The site considered here, on a nitroreductase from Natrialbaceae, posed a problem of mixed chemistry. It combined leucine, valine and aromatic side chains, which are best shielded from water, with charged and polar groups, which are costly to bury without a partner. A 64-residue minibinder had to accommodate both. All structures and binding outcomes were computed, and none was measured.

Target sequence: MATAGANVLVRSAMWIERRLVNPIVDRILRSRLHPLLSGRLAVLSYEGRVSGERFSTPVLYERDGETIAVTTGRRAVTWWKNFRNPHPATLWIGGEPIETTGQAITDADAIAAWTDELTHRSRLWRLLFEGGRVIGDSSASPEERARAFVVVRFEPVSG

Starting binder: DDDLRIVSVHRLDVKELPTDQPVYLVFYRENGFIYFFLTNKRDPKALAADLGDEAVLAQVAASD

Folding the sequences together gives this model.
């Protein structure tokens, strides 16, 4: 009946749309996001708690006073787990190393509040969290964000 | 669904970072919402292992 045909057409249209829009979305993202990303990117370098090996990863950061806050996917990446308890890390911002102690914030209410604050003070985060609404996707609530994200706060070490 | 699925991978031209490594912005879907993270990993297996979807391997390889 029409239901089976409609499902095939919807899946085909979604596949084609994703293939066609991806290059256009990529160009728009690179041109619109580049200025917003300037001054919010760092390289995080740290020694793994288990292996003792040195790792690095790019991160988005926001300053909160002297604190450097990094918000990332709780399930998508594993590096934040090294910071469940205070742990040394180097943040490379603008070519300058900043020695810090990092600690993850996993409390759901704290994460929800922080991600909500990010949407109000950061056009980048607002676009990233809410941009899907332009194409009909739902936006995550602060509670959904709290399940999807973790915040690691890095405190500079005076030296 | 609780599965994480990569939606798109975008290479960022980040001149201000002191790194030779590429920077990728990865959009993924989790529980019906689109989220993101940054990585310097281009390896399709590393990305797919993090998000657990074989269909992602072809998409990441094609974006290079």
């Amino acid at each position: 009946m029409a239901t089976a045909g409609a499902n095939v057409l919807v899946r085909s249209a979604m596949w084609i749309e994703r293939r066609l829009v991806n290059p256009i979305v990529d160009r728009i993202l690179r041109s619109r996001l580049h200025p917003l990303l300037s001054g919010r990117l760092a390289v995080l370098s740290y020694e793994g708690r288990v292996s003792g090996e040195r790792f690095s990863t790019p991160v988005l950061y926001e300053r909160d006073g002297e604190t450097i806050a990094v918000t990332t996917g709780r399930r998508a990446v594993t590096w934040w787990k090294n910071f469940r308890n205070p742990h040394p890390a180097t943040l490379w911002i603008g070519g300058e190393p900043i020695e810090t102690t990092g600690q993850a914030i996993t409390d759901a209410d704290a994460i929800a509040a922080w991600t909500d604050e990010l949407t109000h003070r950061s056009r980048l985060w607002r676009l990233l969290f809410e941009g899907g609404r332009v194409i009909g996707d739902s936006s995550a609530s602060p509670e959904e964000r709290a399940r999807a994200f973790v915040v690691v706060r890095f405190e500079p070490v005076s030296g | 669904d609780d599965d994480l699925r990569i939606v798109s991978v975008h290479r960022l031209d980040v001149k201000e970072l002191p790194t030779d490594q590429p920077v990728y912005l990865v959009f993924y879907r989790e529980n019906g919402f689109i989220y993101f993270f940054l990585t310097n990993k281009r390896d399709p297996k590393a990305l797919a292992a993090d998000l657990g979807d074989e269909a992602v391997l072809a998409q990441v390889a094609a974006s290079d």

Each mutant was built on and compared with the reference, the best design up to that point. All changes were in the binder.

According to the structural model, L12F+L17F left binding unaffected. In the binder's first strand, Phe12 extended the leucine's contact with target Leu37 to Arg30, Leu33 and His34, while loop residue 17 stayed against target Leu41, Ala42 and Val43. Binder His10 lost target Leu29, possibly offsetting the added surface.

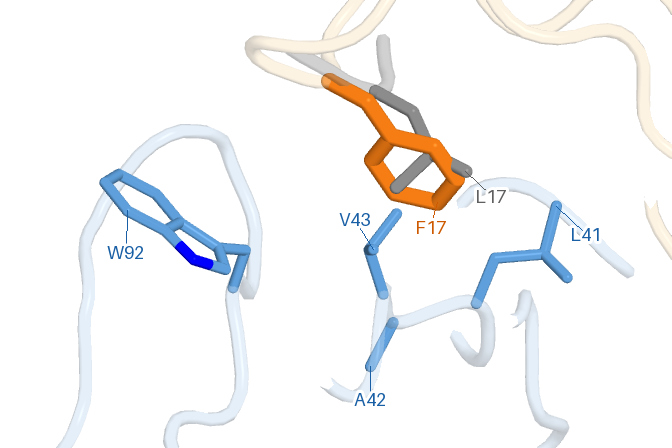
L17F beside target Leu41, Ala42, Val43 and Trp92, with the old side chain gray, the new one orange and target residues blue. Dashes in these pictures mark polar contacts in a single prediction; some don't hold up in repeat predictions, and the text doesn't count them.

R11V+R29K+F33P was a predicted loss for binding. Val11 lacked the arginine's backbone hydrogen bond to target Arg30, although Lys29 preserved the salt bridge to target Asp137. Pro33, in the third strand, lost target Ser138, and proline, having no amide hydrogen, may also have disturbed the strand.

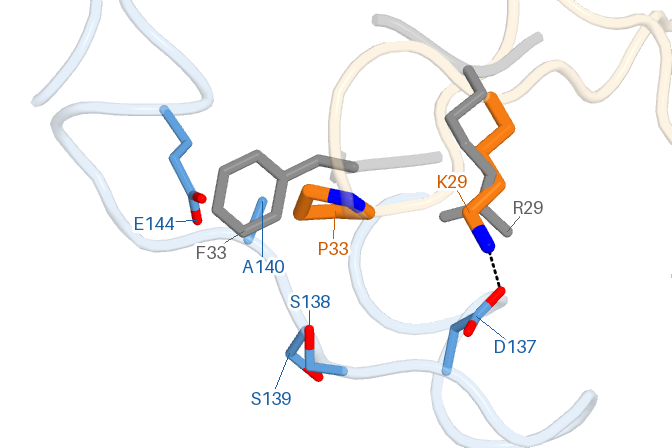
F33P and R29K with target Asp137, Ser138, Ala140 and Glu144.

With R11K+E16R+F33H, the binder likely ranked alongside the reference. Lys11 kept the backbone bond to target Arg30, and loop residue 16 remained peripheral. His33 exchanged some of the phenylalanine's packing for hydrogen bonds to target Glu144 and the Ser138 backbone, suggesting that this patch accepted polar partners.

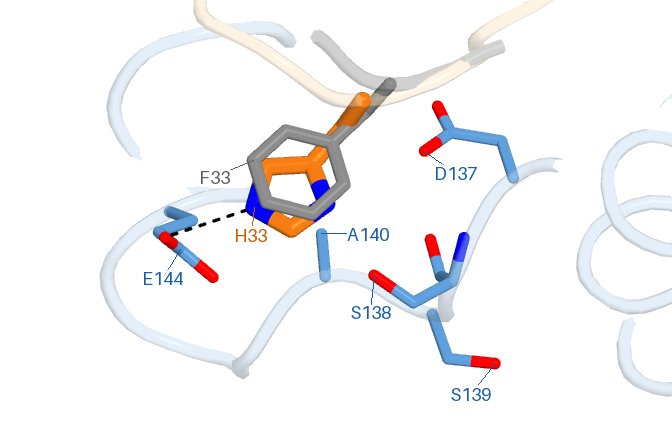
F33H with target Ser138, Ser139, Ala140 and Glu144.

Predicted affinity for H10F+L25R fell sharply, and no reliable complex was obtained. Phenylalanine could not reproduce the hydrogen bond from binder His10 to target Asp26. Arg25, in the second strand, put a charge where leucine had grazed target Leu33. Either change could have been responsible.

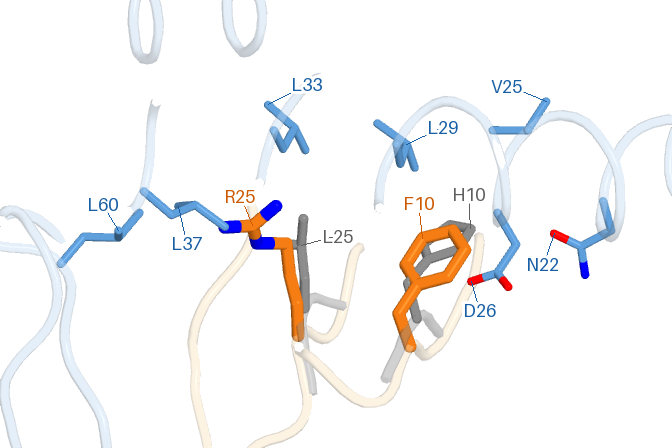
H10F and L25R laid onto the earlier design's pose, with target Asp26, Leu29, Leu33 and Leu37.

In the L4Y+Y35K+Q59T mutant, modelled recognition of the target was far poorer, with no dependable binding geometry. Binder Leu4 had rested on target Arg75, and Gln59 had made no persistent contact. Binder Tyr35 had covered target Ala140, Ala148 and Phe149, a nonpolar patch probably ill suited to lysine, though this change was not isolated.

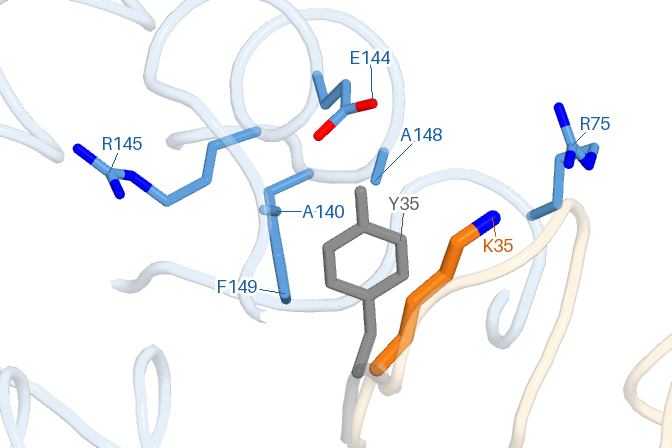
Y35K with target Ala140, Glu144, Ala148 and Phe149.

The model indicated that R11Y+F36R+L38E greatly decreased binding, leaving the binder's placement uncertain. In the third strand, Phe36 had lain against target Leu60, Trp125, Leu128, Phe129 and Phe149, and Leu38 against target Pro58, Val59 and Leu60. Burying charges on these hydrophobic surfaces was a likelier cause than replacing Arg11, which had bonded through the backbone.

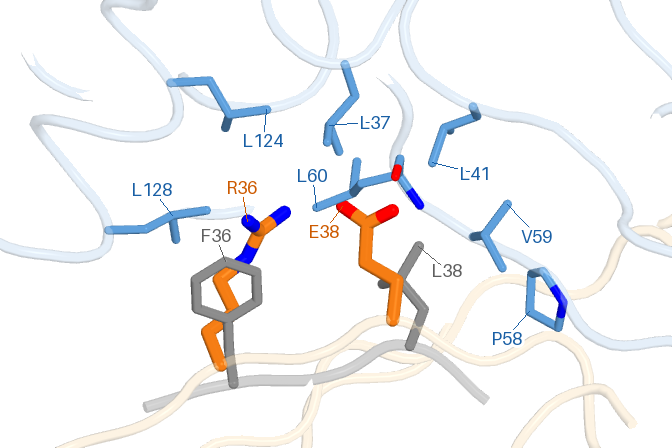
F36R and L38E laid onto the earlier design's pose, with target Pro58, Val59, Leu60 and Leu128.

I34M+L38E was a large predicted loss and likewise gave no trustworthy complex. Binder Ile34 had only brushed target Asp137. The recurrence of L38E pointed to the cost of placing a carboxylate against target Pro58, Val59 and Leu60, without excluding an effect of the methionine.

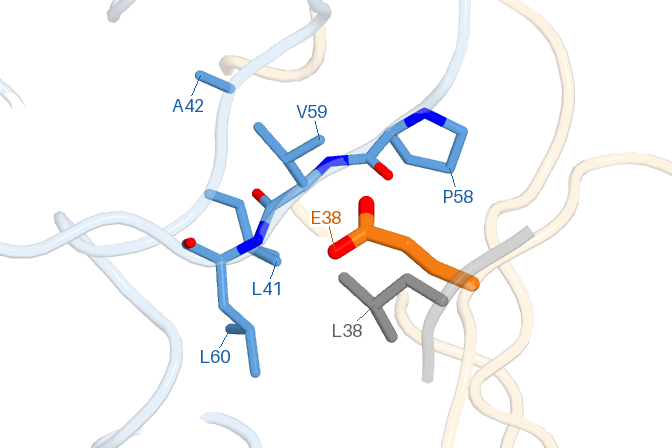
L38E laid onto the earlier design's pose, with target Pro58, Val59 and Leu60.

With T39S+L51F, the binder was expected to rank level with the reference. Strand residue 39 remained at the fringe of target Pro58, and helix residue 51 lost a faint contact with target Ala76. Neither appeared to contribute much.

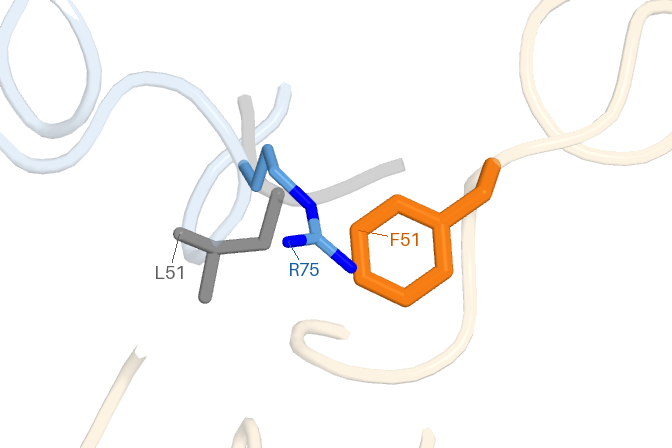
L51F near target Arg75, with the old binder laid onto the new pose.

Predicted affinity for L25F+F33K rose, and this mutant became the reference. Phe25 reached target Leu37 and Leu128, whereas leucine had only skimmed Leu33. Lys33 formed a salt bridge with target Glu144 and hydrogen bonds to Ser138 and the Ser139 backbone. As the binder repositioned, its Arg29 gained a salt bridge to target Glu17, and its His10 lost packing against target Asp26 and Leu29. Both changes matched their surroundings, one nonpolar and one polar, but their contributions could not be separated.

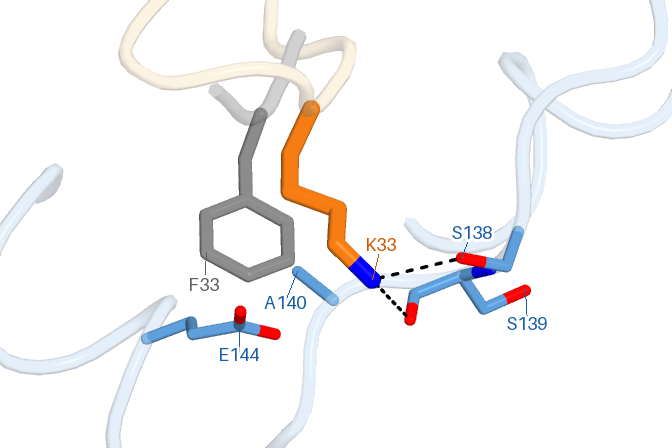
F33K with target Ser138, Ser139, Ala140 and Glu144.

In D3E+I6K+I34L, computed recognition was poorer than in the reference. Residue 3 stayed clear of the target, while Lys6 gave up the isoleucine's contact with target Met14 and only approached Glu17. Binder Ile34 had by now settled against target Gly132 and Ile135, and leucine retained only Gly132. Binder Leu4 and Tyr28 also lost target Arg75 and Ala76, respectively, so reduced packing was a plausible cause.

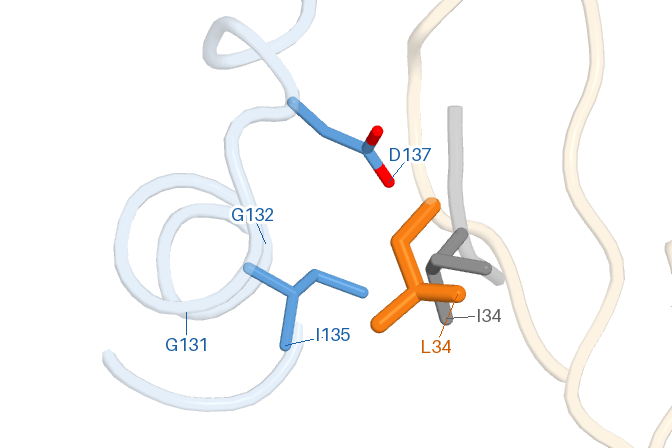
I34L with target Gly132, Ile135 and Asp137.

According to the model, F36T+T39A decreased binding. Of the hydrophobic cluster contacted by binder Phe36, threonine reached only target Leu128, while residue 39 remained marginal to target Pro58. A small, partly polar side chain probably served this cluster poorly.

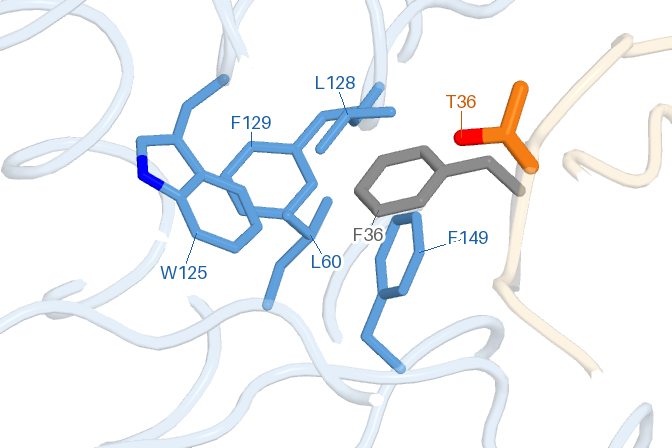
F36T with target Leu60, Trp125, Leu128, Phe129 and Phe149.

D3L+L51I was predicted to be binding-neutral. Loop residue 3 had no lasting target contact in either form, and Ile51 made only a glancing one with target Val10. The changes thus buried little new surface.

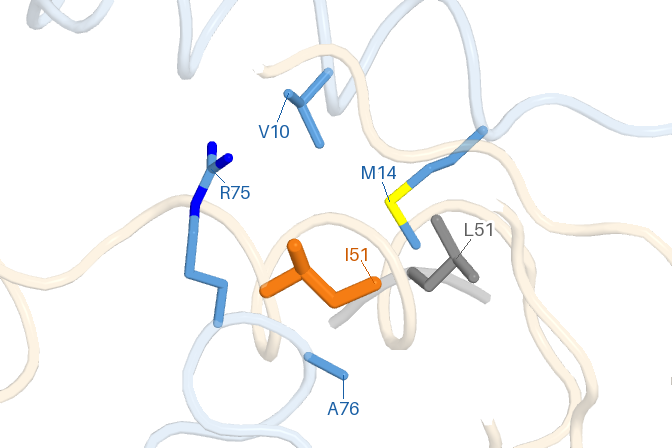
L51I near target Val10, Met14, Arg75 and Ala76, with the old binder laid onto the new pose.

With L4Y+I34N, the binder likely ranked below the reference. Binder Leu4 had nestled against target Arg75 and Ala76, but tyrosine merely grazed Ala76. Asn34 traded packing against target Gly132 and Ile135 for a hydrogen bond to Asp137, which apparently did not repay the combined losses.

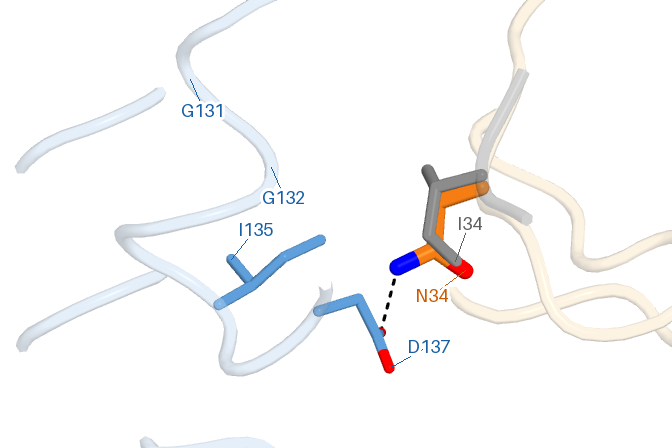
I34N with target Gly132, Ile135 and Asp137.

Predicted affinity for R5E+E30Q went down. Neutral Gln30, in the second strand, could not maintain the salt bridge to target Arg75. Residue 5 reversed its charge near target Glu17, and the bridge from binder Arg29 to that glutamate disappeared. Poorer charge pairing was the likely explanation.

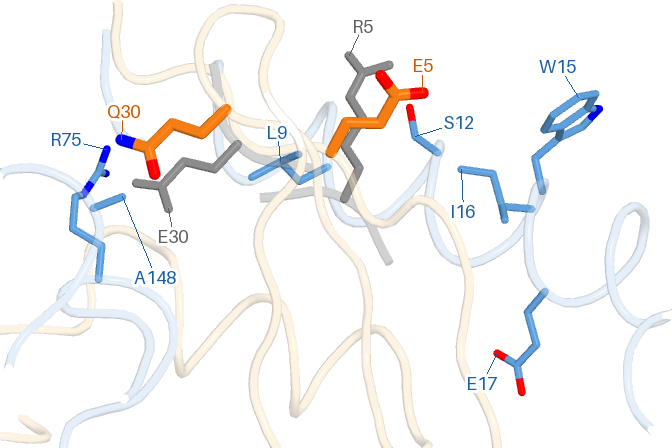
R5E and E30Q with target Ser12, Ile16, Glu17 and Arg75.

In P18K+K33S, modelled recognition equalled that of the reference. Ser33 kept only the contact with target Ala140, losing the lysine's hydrogen bonds and salt bridge. Loop residue 18 left target Trp92 and bonded to the Gly94 backbone, while binder Glu16 gained hydrogen bonds to target Ser38 and Gly39. Either these gains compensated, or Lys33 mattered less than its contacts implied.

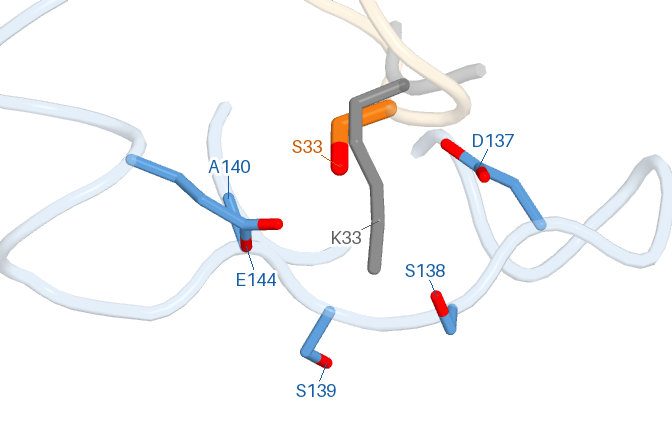
K33S with target Ser138, Ser139, Ala140 and Glu144.

The model indicated that D3L+K33R+F36I left binding essentially unchanged. Leu3 made no stable contact, and Arg33 retained the salt bridge to target Glu144 and hydrogen bonds to Ser138 and Ser139. Ile36 touched only target Leu124 and Leu128. The contacts did not explain why this reduction was tolerated, although isoleucine, unlike threonine, is wholly nonpolar.

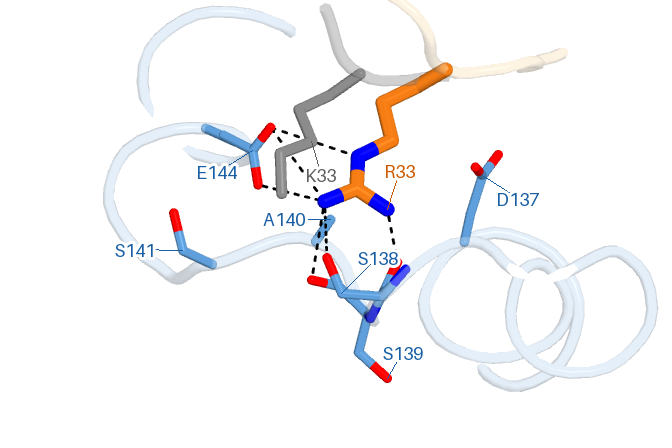
K33R with target Ser138, Ser139, Ala140 and Glu144.

L17Y+E30W+A58D was a computed loss for binding. Tyr17 kept target Val43 but moved from Leu41 and Ala42 toward Pro58. Trp30 lay against target Arg75 and Ala148 in place of the salt bridge. Helix residue Asp58 formed new bridges to target Lys81 and Arg84, yet the net decline resembled that of the other mutant lacking binder Glu30.

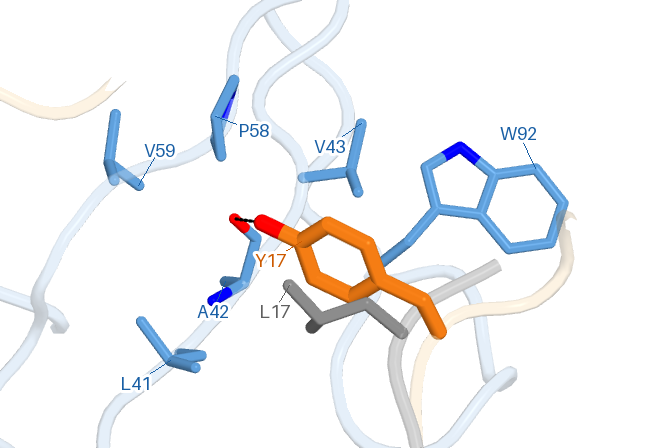
L17Y with target Leu41, Ala42, Val43 and Pro58.

With P18G+P44L+A55D, the binder was predicted to rank above the reference and replaced it. Gly18 lost the proline's contact with target Trp92, and helix residues 44 and 55 had no consistent target contact before or after. In the adjusted complex, binder His10 regained packing against target Asp26 and binder Arg42 met target Phe55, while contacts with target Val43 and Leu33 were lost elsewhere. Local contacts did not explain the gain, which may have reflected altered backbone flexibility.

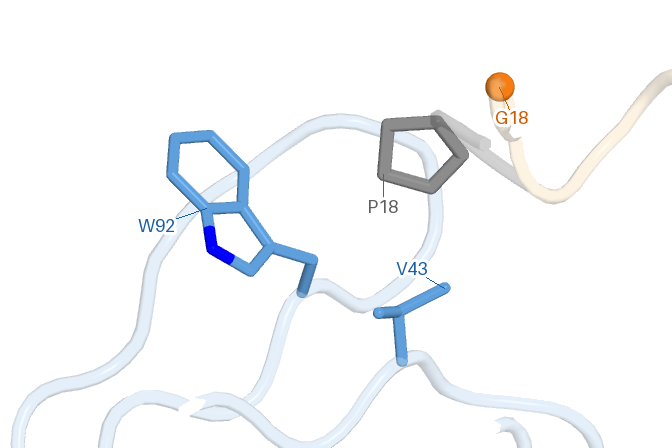
P18G with target Val43 and Trp92.

Predicted affinity for E16G+Q21E+K45L stayed about the same. None of the original residues had engaged the target steadily. Gly16 skimmed target Gly94 and Gly95, Glu21 skimmed target Ser56, and Leu45 stayed clear. Target Leu29 exchanged binder Phe27 for Leu12, with no evident net effect.

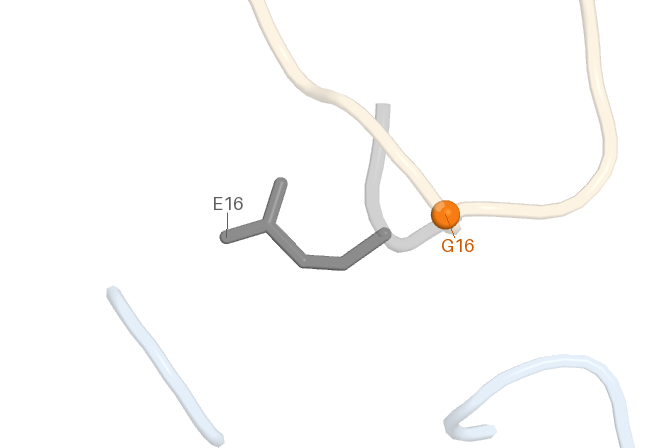
E16G, with no target residue close enough to be drawn.

The best design overall therefore carried P18G+L25F+F33K+P44L+A55D. Its interface was modelled with confidence, and its predicted binding was far better than that of the starting design.

Final binder: DDDLRIVSVHRLDVKELGTDQPVYFVFYRENGKIYFFLTNKRDLKALAADLGDEDVLAQVAASD

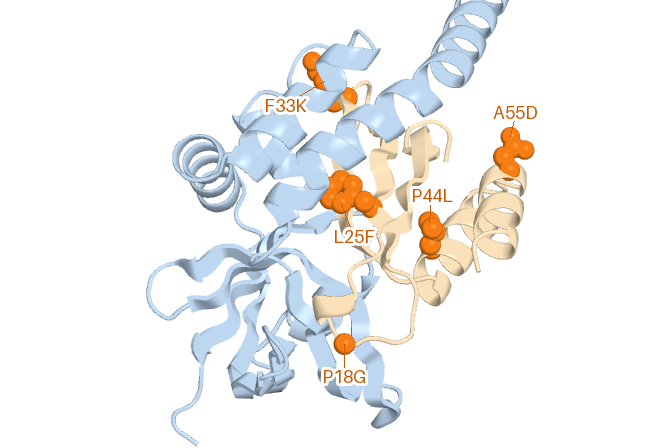
The final complex, with the target pale blue, the binder pale orange and side chains that differ from the start shown as orange spheres.

Taken together, the predictions favored a hydrophobic strand face on the binder: Tyr35 against target Ala148 and Phe149, Phe36 against target Trp125, Leu128, Phe129 and Phe149, and Leu38 against target Pro58 and Val59. Binder Phe25 and Phe27 added cover for target Leu128, and Phe37 for target Ala76 and Val77. Isoleucine was tolerated at binder position 36, while Leu4 and Ile34 were best retained.

Around this face, the models favored an acid at binder position 30 for target Arg75, a base at 29 for target Asp137, and His10 as a hydrogen-bond partner for target Asp26. Position 33 accommodated lysine, arginine, histidine or serine near target Ser138 and Glu144. The main features to avoid were charges at binder positions 25, 35, 36 and 38, threonine at 36, proline at 33 and removal of the acid at 30. Because every mutant combined changes, these preferences remained inferences from grouped predictions.